Side-chain changes in a minibinder against a cyanobacterial DUF2808 domain-containing protein

Target sequence: MRKTAFICFSTVMVGFSLDVLPSLAQSFFSVPPVKINIHNPQFIEGRKNRTTISVVIPENAGASLRKIVLDQLPNIDTWDWGTQPPRVYTGLYSLRGKGRDGLATAELINDENTLMLSLDPAIDPGEQVNVVMRGFNPDASVYQWRTGLVPDGENPVTYQGPILRLNIYKYPHR

Starting binder sequence: QEDEEDEFEEFLEEFMQMFQEFREEFEKDGGDDEDYEEFLEMYEEFRKEFREFMEEFRERRRRQ

Modelled complex:
């Protein structure tokens, strides 16, 4: 009894079971880092500044932080974040920047009114990260940014965070 | 007129708050932080600006 060489063309039907749709695996914060702050100890227009963005990543965030995005709202001037590599430290924010260095580096990309800070490696849940930038204060005004936090992983879903605010003053003399 | 006084007082409040923050940081132990020298420069510049502002503020009050 010979087998039919009549192929089980049904083997081709195996491809038929390939109606598995690609799963859209998304990376997102299960508990988003809602505590986002900006600090600038120099509040006078035109002066050299040292501006720090701080993010508290909750222990149950469910994802590491890869990128911080600040979109400046329309204003009379644009914030100068500088061109120096940012300093990254973990721990509580402080004017001295007293904390742990070396957990990550940040790449700064500034495109007109959008600041992007890419952290390498991504910062794990349970940390507070502080990114220090050195630039110059703009003209006196109230500056505001929409925040976006990008989790590490494939197909990340950006968390839209709070609006951040800094006041810049004209020195009141004359 | 009143707008200028309000701005002056808001500016003073910012100075006072930031002065407290700088002093608290300065009084902490250590001097081996990576940015400690930069902090000292910022603090010194802030103190100079604060003294100048307080002299102008006192002069303004004296005219009243």
């Amino acid at each position: 009894m010979r087998k039919t060489a009549f192929i089980c063309f049904s083997t081709v039907m195996v491809g038929f079971s390939l109606d598995v749709l690609p799963s859209l695996a998304q990376s997102f914060f299960s508990v988003p880092p809602v505590k986002i702050n900006i600090h600038n100890p120099q509040f006078i227009e035109g002066r050299k500044n040292r501006t720090t963005i701080s993010v508290v990543i909750p222990e149950n965030a469910g994802a590491s932080l890869r990128k911080i995005v600040l979109d400046q709202l329309p204003n009379i001037d644009t914030w100068d974040w500088g061109t120096q590599p940012p300093r990254v430290y973990t721990g509580l924010y402080s004017l001295r920047g007293k904390g742990r260095d070396g957990l990550a580096t940040a790449e700064l990309i500034n495109d007109e009114n959008t600041l992007m800070l890419s952290l390498d490696p991504a910062i794990d849940p349970g940390e507070q990260v502080n990114v220090v930038m050195r630039g110059f204060n703009p003209d006196a005004s109230v500056y505001q940014w929409r925040t976006g936090l990008v989790p590490d992983g494939e197909n990340p879903v950006t968390y839209q965070g709070p609006i951040l605010r800094l006041n810049i003053y004209k020195y009141p003399h004359r | 007129q009143e707008d200028e006084e309000d701005e002056f007082e808001e500016f003073l409040e910012e100075f006072m708050q930031m002065f407290q923050e700088f002093r608290e940081e300065f009084e902490k132990d250590g001097g081996d932080d990576e940015d400690y020298e930069e902090f000292l420069e910022m603090y010194e510049e802030f103190r100079k600006e604060f003294r100048e502002f307080m002299e102008e503020f006192r002069e303004r009050r004296r005219r009243q």

The site combines a nonpolar stretch of target loops (Pro41, Phe43, Ile44, Tyr169, Tyr171 and Pro172), a loop bearing Leu95, Arg96 and Lys98, and the positively charged strand residues Arg47, Arg50, Arg87 and Arg134. The 64-residue binder meets it with two helices and their connecting loop. All structures and binding outcomes here are computed, and none is measured. Each mutant is made from, and compared with, the best design so far.

F11H+E49R+E56R is predicted to be a large setback. The binder's Phe11, in helix 1, lies against target Phe43, Ile44, Tyr169, Tyr171 and Pro172. In helix 2, Glu49 pairs with target Arg47, while Glu56 only grazes the target. The mutant cannot be placed reliably. Histidine offers less nonpolar surface and Arg49 would face a like charge, so either could contribute.

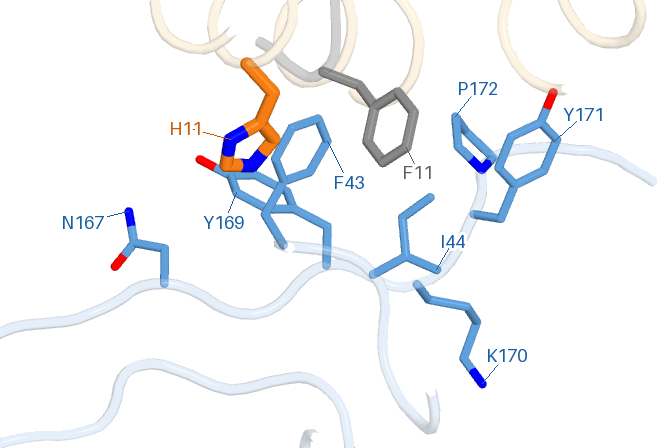
F11H overlaid on the earlier pose near target Phe43, Ile44, Tyr169 and Tyr171, with the old side chain gray, the new one orange and target residues blue. In every panel, a dashed line is a polar contact in that particular model; the discussion ignores those that don't recur across predictions.

Modelling M18I+E38W+F39E suggests much poorer binding. Binder Met18 ordinarily rests on target Pro41 and Phe43, Glu38 forms salt bridges with Arg50 and Arg134, and Phe39 covers Leu95 and Arg96. No dependable bound structure emerges. Removing a charge partner and an aromatic contact from neighbouring positions in helix 2 is a plausible cause.

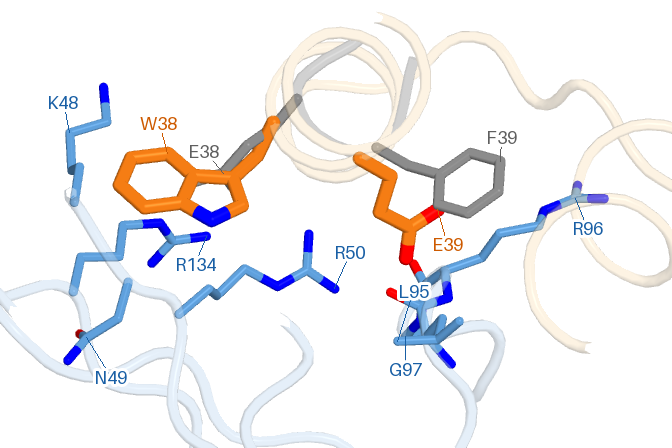
E38W+F39E overlaid on the earlier pose near target Arg50, Leu95, Arg96 and Arg134.

Under F39E alone, predicted affinity falls sharply. The binder again has no well-defined position, so this change is sufficient to disrupt the modelled complex. Although glutamate might seem a good partner for target Arg96, the phenylalanine probably serves to cover Leu95 and the nonpolar stem of that arginine, which a carboxylate does poorly.

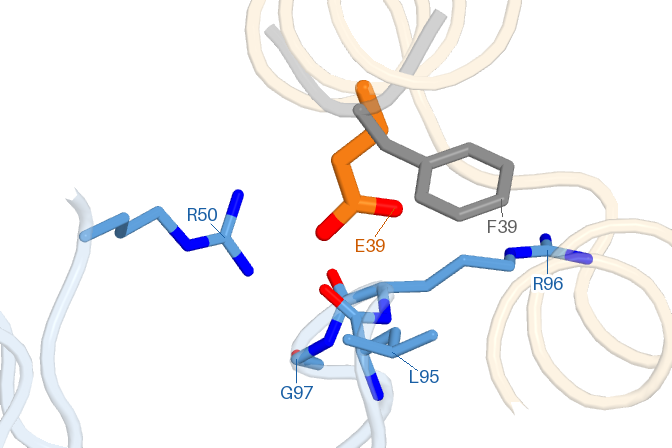
F39E overlaid on the earlier pose near target Leu95 and Arg96.

Predicted binding after E14W+F22Y+K28W is greatly reduced. In helix 1, binder Glu14 touches target Phe43 and hydrogen-bonds to Tyr169, and Phe22 sits against Pro41 and Leu95. Lys28, in the loop, merely brushes Arg96. All the replacements are larger, so crowding is possible, but the mutant's placement is too uncertain to show it.

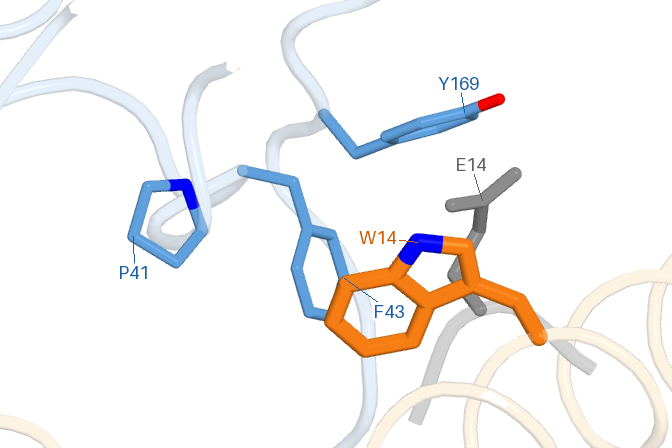
E14W beside target Pro41, Phe43 and Tyr169.

Versus the best design so far, E25S+E34F+E38D is expected to bind far worse. Binder Glu25 lies along target Ser94, Leu95 and Arg96 and hydrogen-bonds with the last, while Glu34 is near the like-charged Asp101. No reliable complex results. Any relief of that repulsion may be outweighed by the shorter reach of Ser25, or of Asp38 toward target Arg50 and Arg134.

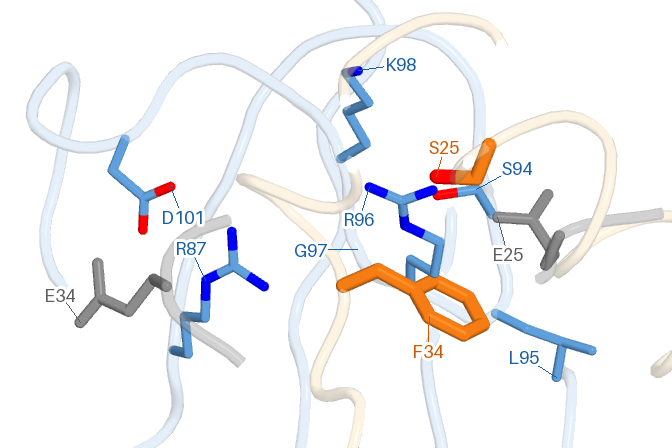
E25S+E34F overlaid on the earlier pose near target Ser94, Leu95, Arg96 and Asp101.

The prediction for E14A+E25G+E56Q is a large setback. Alanine cannot make binder Glu14's hydrogen bond to target Tyr169, and glycine removes the side chain lying along Ser94 to Arg96; Glu56 has little contact to lose. The binding arrangement is unresolved. Glycine also tends to loosen helices, which makes position 25 a suspect, though it is not tested alone.

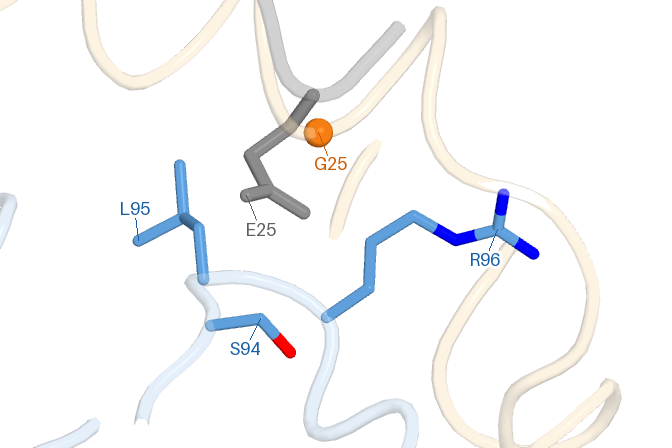
E25G beside target Ser94, Leu95 and Arg96.

Calculations on Y36T+F39Y+E49Y suggest poorer binding. Binder Thr36 loses the tyrosine's contact with target Arg96, whereas Tyr39 still covers Leu95 and Arg96. Tyr49 rests on Arg47 and hydrogen-bonds to it in place of a salt bridge. The binder's Asp33 also loses its pairing with Arg96, and Glu14 its hydrogen bond to Tyr169. Because the ring at 39 keeps its contacts, the cost may lie in the weaker hold on these arginines. None of the changes so far is kept.

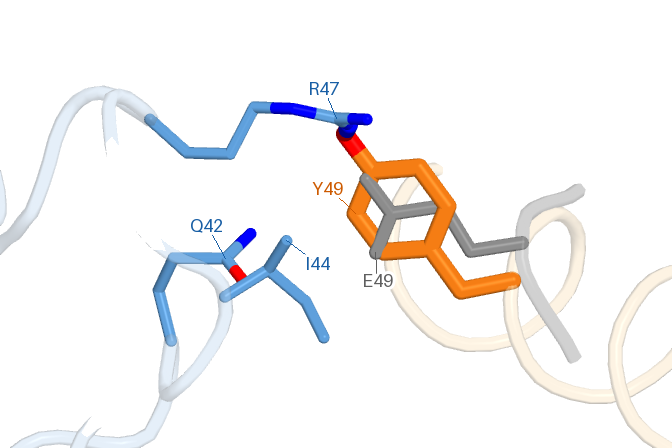
E49Y beside target Gln42, Ile44 and Arg47.

Under E7Y, predicted affinity moves upward. Binder Glu7, early in helix 1, has no lasting contact with the target, but tyrosine reaches Tyr169 and hydrogen-bonds to the backbone of Lys170. A ring with a polar tip appears to suit this edge, where an aromatic side chain adjoins available backbone. The gain comes despite loss of binder Glu14's hydrogen bond to Tyr169, and E7Y is carried forward.

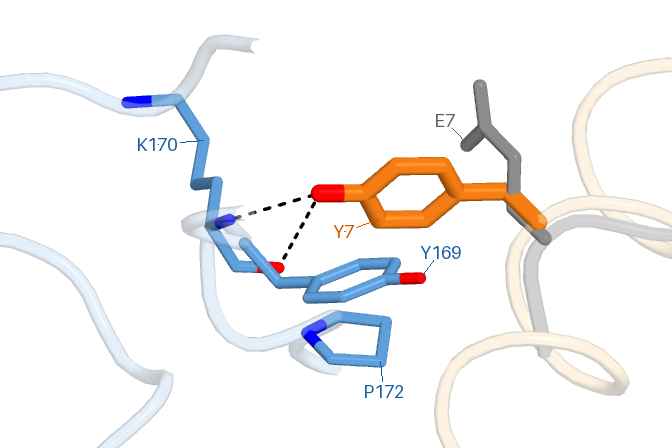
E7Y beside target Tyr169, Lys170 and Pro172.

Binding after E10Q+F15N+D35E is computed to be much weaker. Beforehand, binder Glu10 touches target Tyr169, Phe15 lies against Phe43, and Asp35 in helix 2 pairs with Arg50, Arg87 and Arg134. The mutant has no dependable placement. F15N is the least conservative change, putting a small amide against an aromatic surface, but its share cannot be separated.

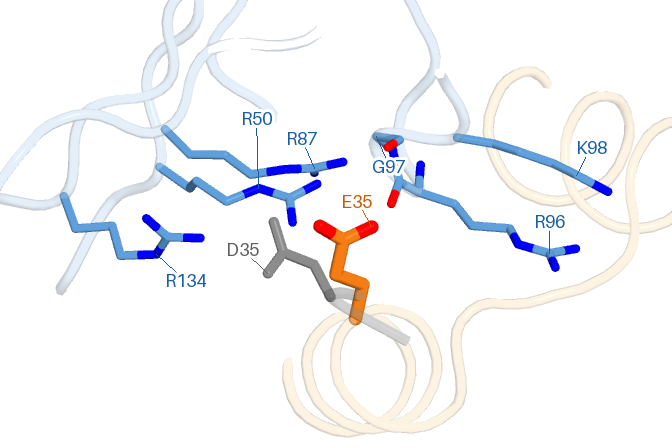
D35E overlaid on the earlier pose near target Arg50, Arg87 and Arg134.

Compared with the best design so far, E14L+E38W+M42L is predicted to bind worse. Binder Leu14 keeps the contacts with target Phe43 and Tyr169. Trp38 lies on Arg50 but gives up the salt bridges to Arg50 and Arg134, and Leu42 touches Pro41 without reaching Arg50 as methionine does. Binder Tyr7 also shifts from Tyr169 to Pro172. The added nonpolar surface seems a poor exchange for charge pairing.

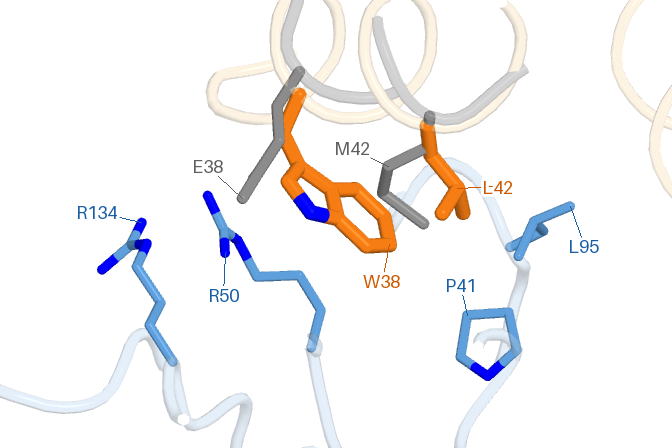
E38W+M42L beside target Pro41, Arg50 and Arg134.

E14A+D35Q+Y36E is a predicted improvement. Binder Ala14 still touches target Phe43 and Tyr169, so a methyl group appears sufficient there. Gln35 rests on Arg87 without the aspartate's salt bridges, while Glu36 turns packing against Arg96 into a salt bridge. In the binder's loop, Asp33 switches its pairing from Arg96 to Lys98, and Gly30 gains a backbone hydrogen bond to Lys98. Binder Glu34 is also no longer close to Asp101. This redistribution of charge may explain the gain, although no change is isolated. All three are kept.

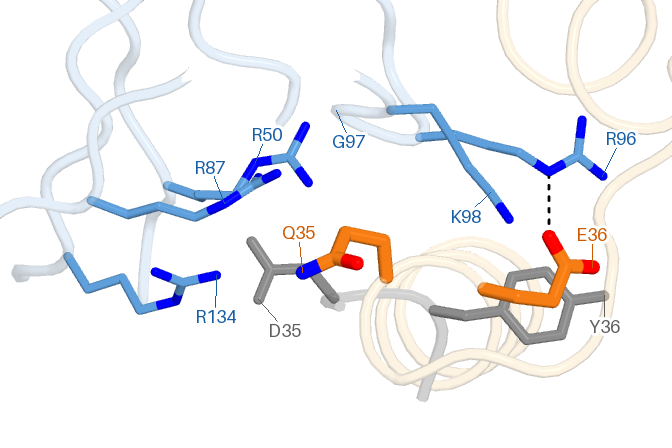
D35Q+Y36E beside target Arg50, Arg87, Arg96, Lys98 and Arg134.

Modelling F11R+A14V+E59R suggests poorer binding. Binder Arg11 keeps target Tyr169 and Pro172 and hydrogen-bonds to the Lys170 backbone, but loses Phe43, Ile44 and Tyr171. Val14 touches the same residues as alanine. Late in helix 2, Arg59 abandons the glutamate's salt bridge to Arg174 and only skims His173. Adding positive charge against this basic site may be the cost.

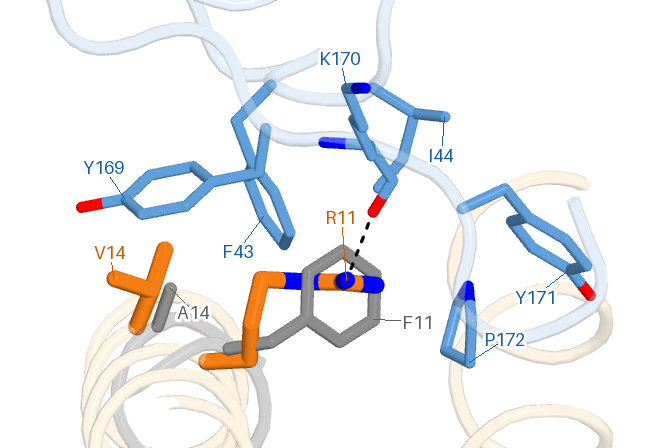
F11R+A14V beside target Phe43, Ile44, Tyr169, Lys170, Tyr171 and Pro172.

Under F11M+M18Q+E56F, expected affinity rises. Binder Met11 retains target Tyr169 and Tyr171 but not Phe43, Ile44 or Pro172, and Gln18 keeps methionine's contacts with Pro41 and Phe43. Phe56 covers Pro172 as well as Tyr171, which the glutamate already touches. Binder Glu10 gains a hydrogen bond to Tyr169, while Glu49 gains contact with Ile44 and a backbone hydrogen bond to Tyr171. Helix 2 may be taking over surface released by position 11, though the credit cannot be divided. The three changes are carried forward.

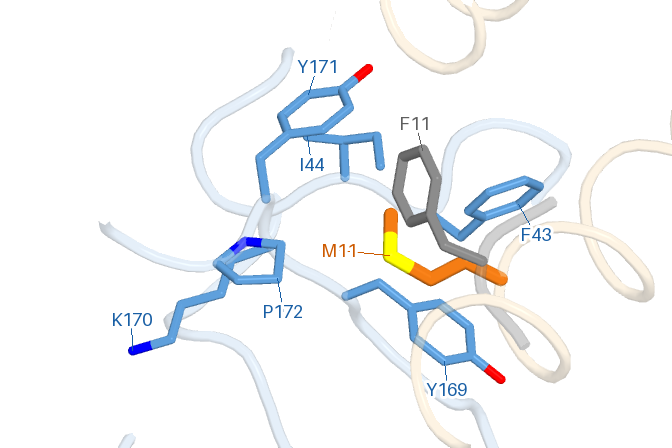
F11M beside target Phe43, Ile44, Tyr169, Tyr171 and Pro172.

Predicted binding after F22H is reduced. Binder Phe22 spans target Pro41 and Leu95, whereas histidine keeps only Leu95. Farther away, binder Glu49 loses a hydrogen bond to Tyr171 and Phe56 loses its packing on that residue. The smaller, more polar ring probably fills the space between these nonpolar target residues less well.

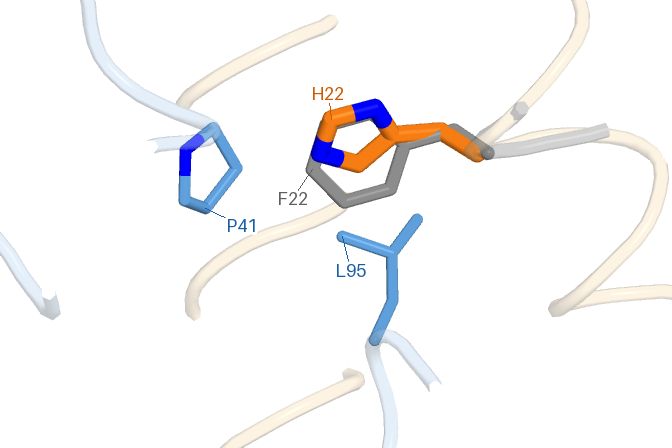
F22H beside target Pro41 and Leu95.

Versus the best design so far, E10S is predicted to bind about equally well. Binder Ser10, like the glutamate, touches and hydrogen-bonds to target Tyr169, and it adds a backbone hydrogen bond there. Neither length nor negative charge seems essential at this position. With no clear gain, Glu10 stays.

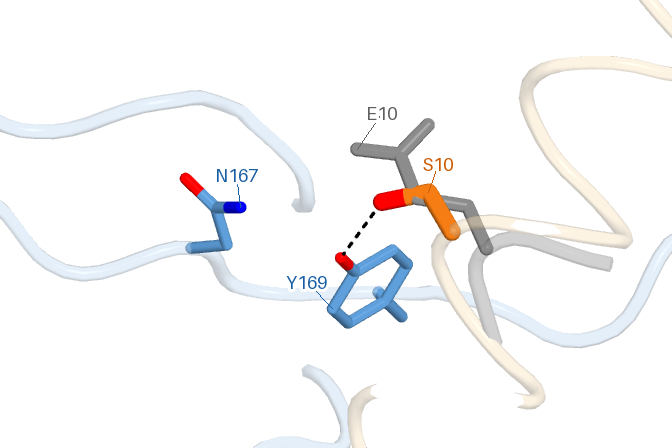
E10S beside target Asn167 and Tyr169.

The computed result for F15R is a setback. Binder Phe15 lies against target Phe43 and Ile44, but arginine retains only Phe43. Nearby, binder Met11 loses Tyr171, Ala14 loses Tyr169 and Gln18 loses its packing on Pro41. New hydrogen bonds from binder Gln18, Glu49 and Glu52 apparently do not compensate. A charged side chain seems ill-suited to this nonpolar patch, and Phe15 stays.

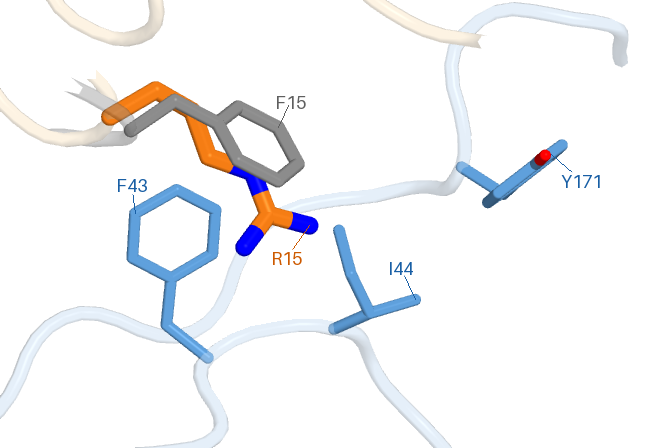
F15R beside target Phe43, Ile44 and Tyr171.

The best design overall carries E7Y+F11M+A14 in helix 1, the alanine arising from E14A, together with M18Q in the same helix and D35Q+Y36E+E56F in helix 2. It is predicted to bind far better than the starting design, with a confidently modelled interface.

Final binder sequence: QEDEEDYFEEMLEAFMQQFQEFREEFEKDGGDDEQEEEFLEMYEEFRKEFREFMEFFRERRRRQ

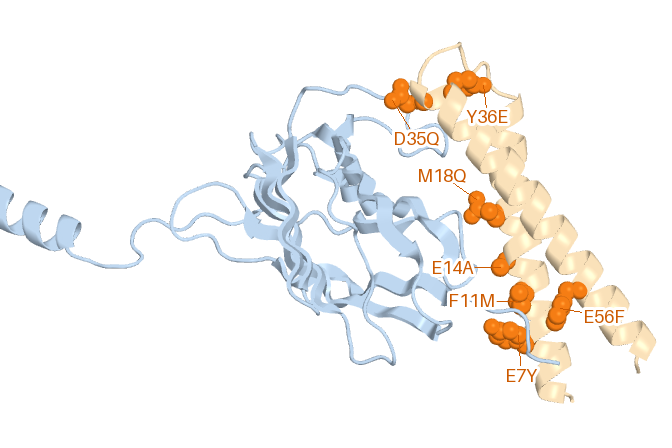
The whole final complex, with the target pale blue, the binder pale orange and side chains that differ from the start as orange spheres.

The predictions favor nonpolar rings at binder positions 15, 22 and 39, covering target Phe43 and Ile44, Pro41 and Leu95, and Leu95 and Arg96, respectively. They also favor tyrosine at 7, against Tyr169 and the Lys170 backbone. Each of these preferences rests on a single change. Mutants with several changes support, less directly, methionine at 11, alanine at 14, glutamine at 18 and 35, and phenylalanine at 56, which joins binder Phe53 and Phe57 over target Tyr171 and Pro172. Position 10 accepts glutamate or serine as a partner for Tyr169.

Around this packing, the predictions favor well-placed acids on the binder: Glu25 and Glu36 for target Arg96, Asp33 for Lys98, Glu38 for Arg50 and Arg134, and Glu49 for Arg47. Not every salt bridge is needed, since those of Asp35 are lost in a mutant with better predicted binding. The clearest things to avoid are charged or polar substitutes for the rings at 15, 22 and 39, even beside a target arginine. Replacing Glu25, Glu38 or Glu49, or introducing arginine, also accompanies poorer predicted binding in every case tried.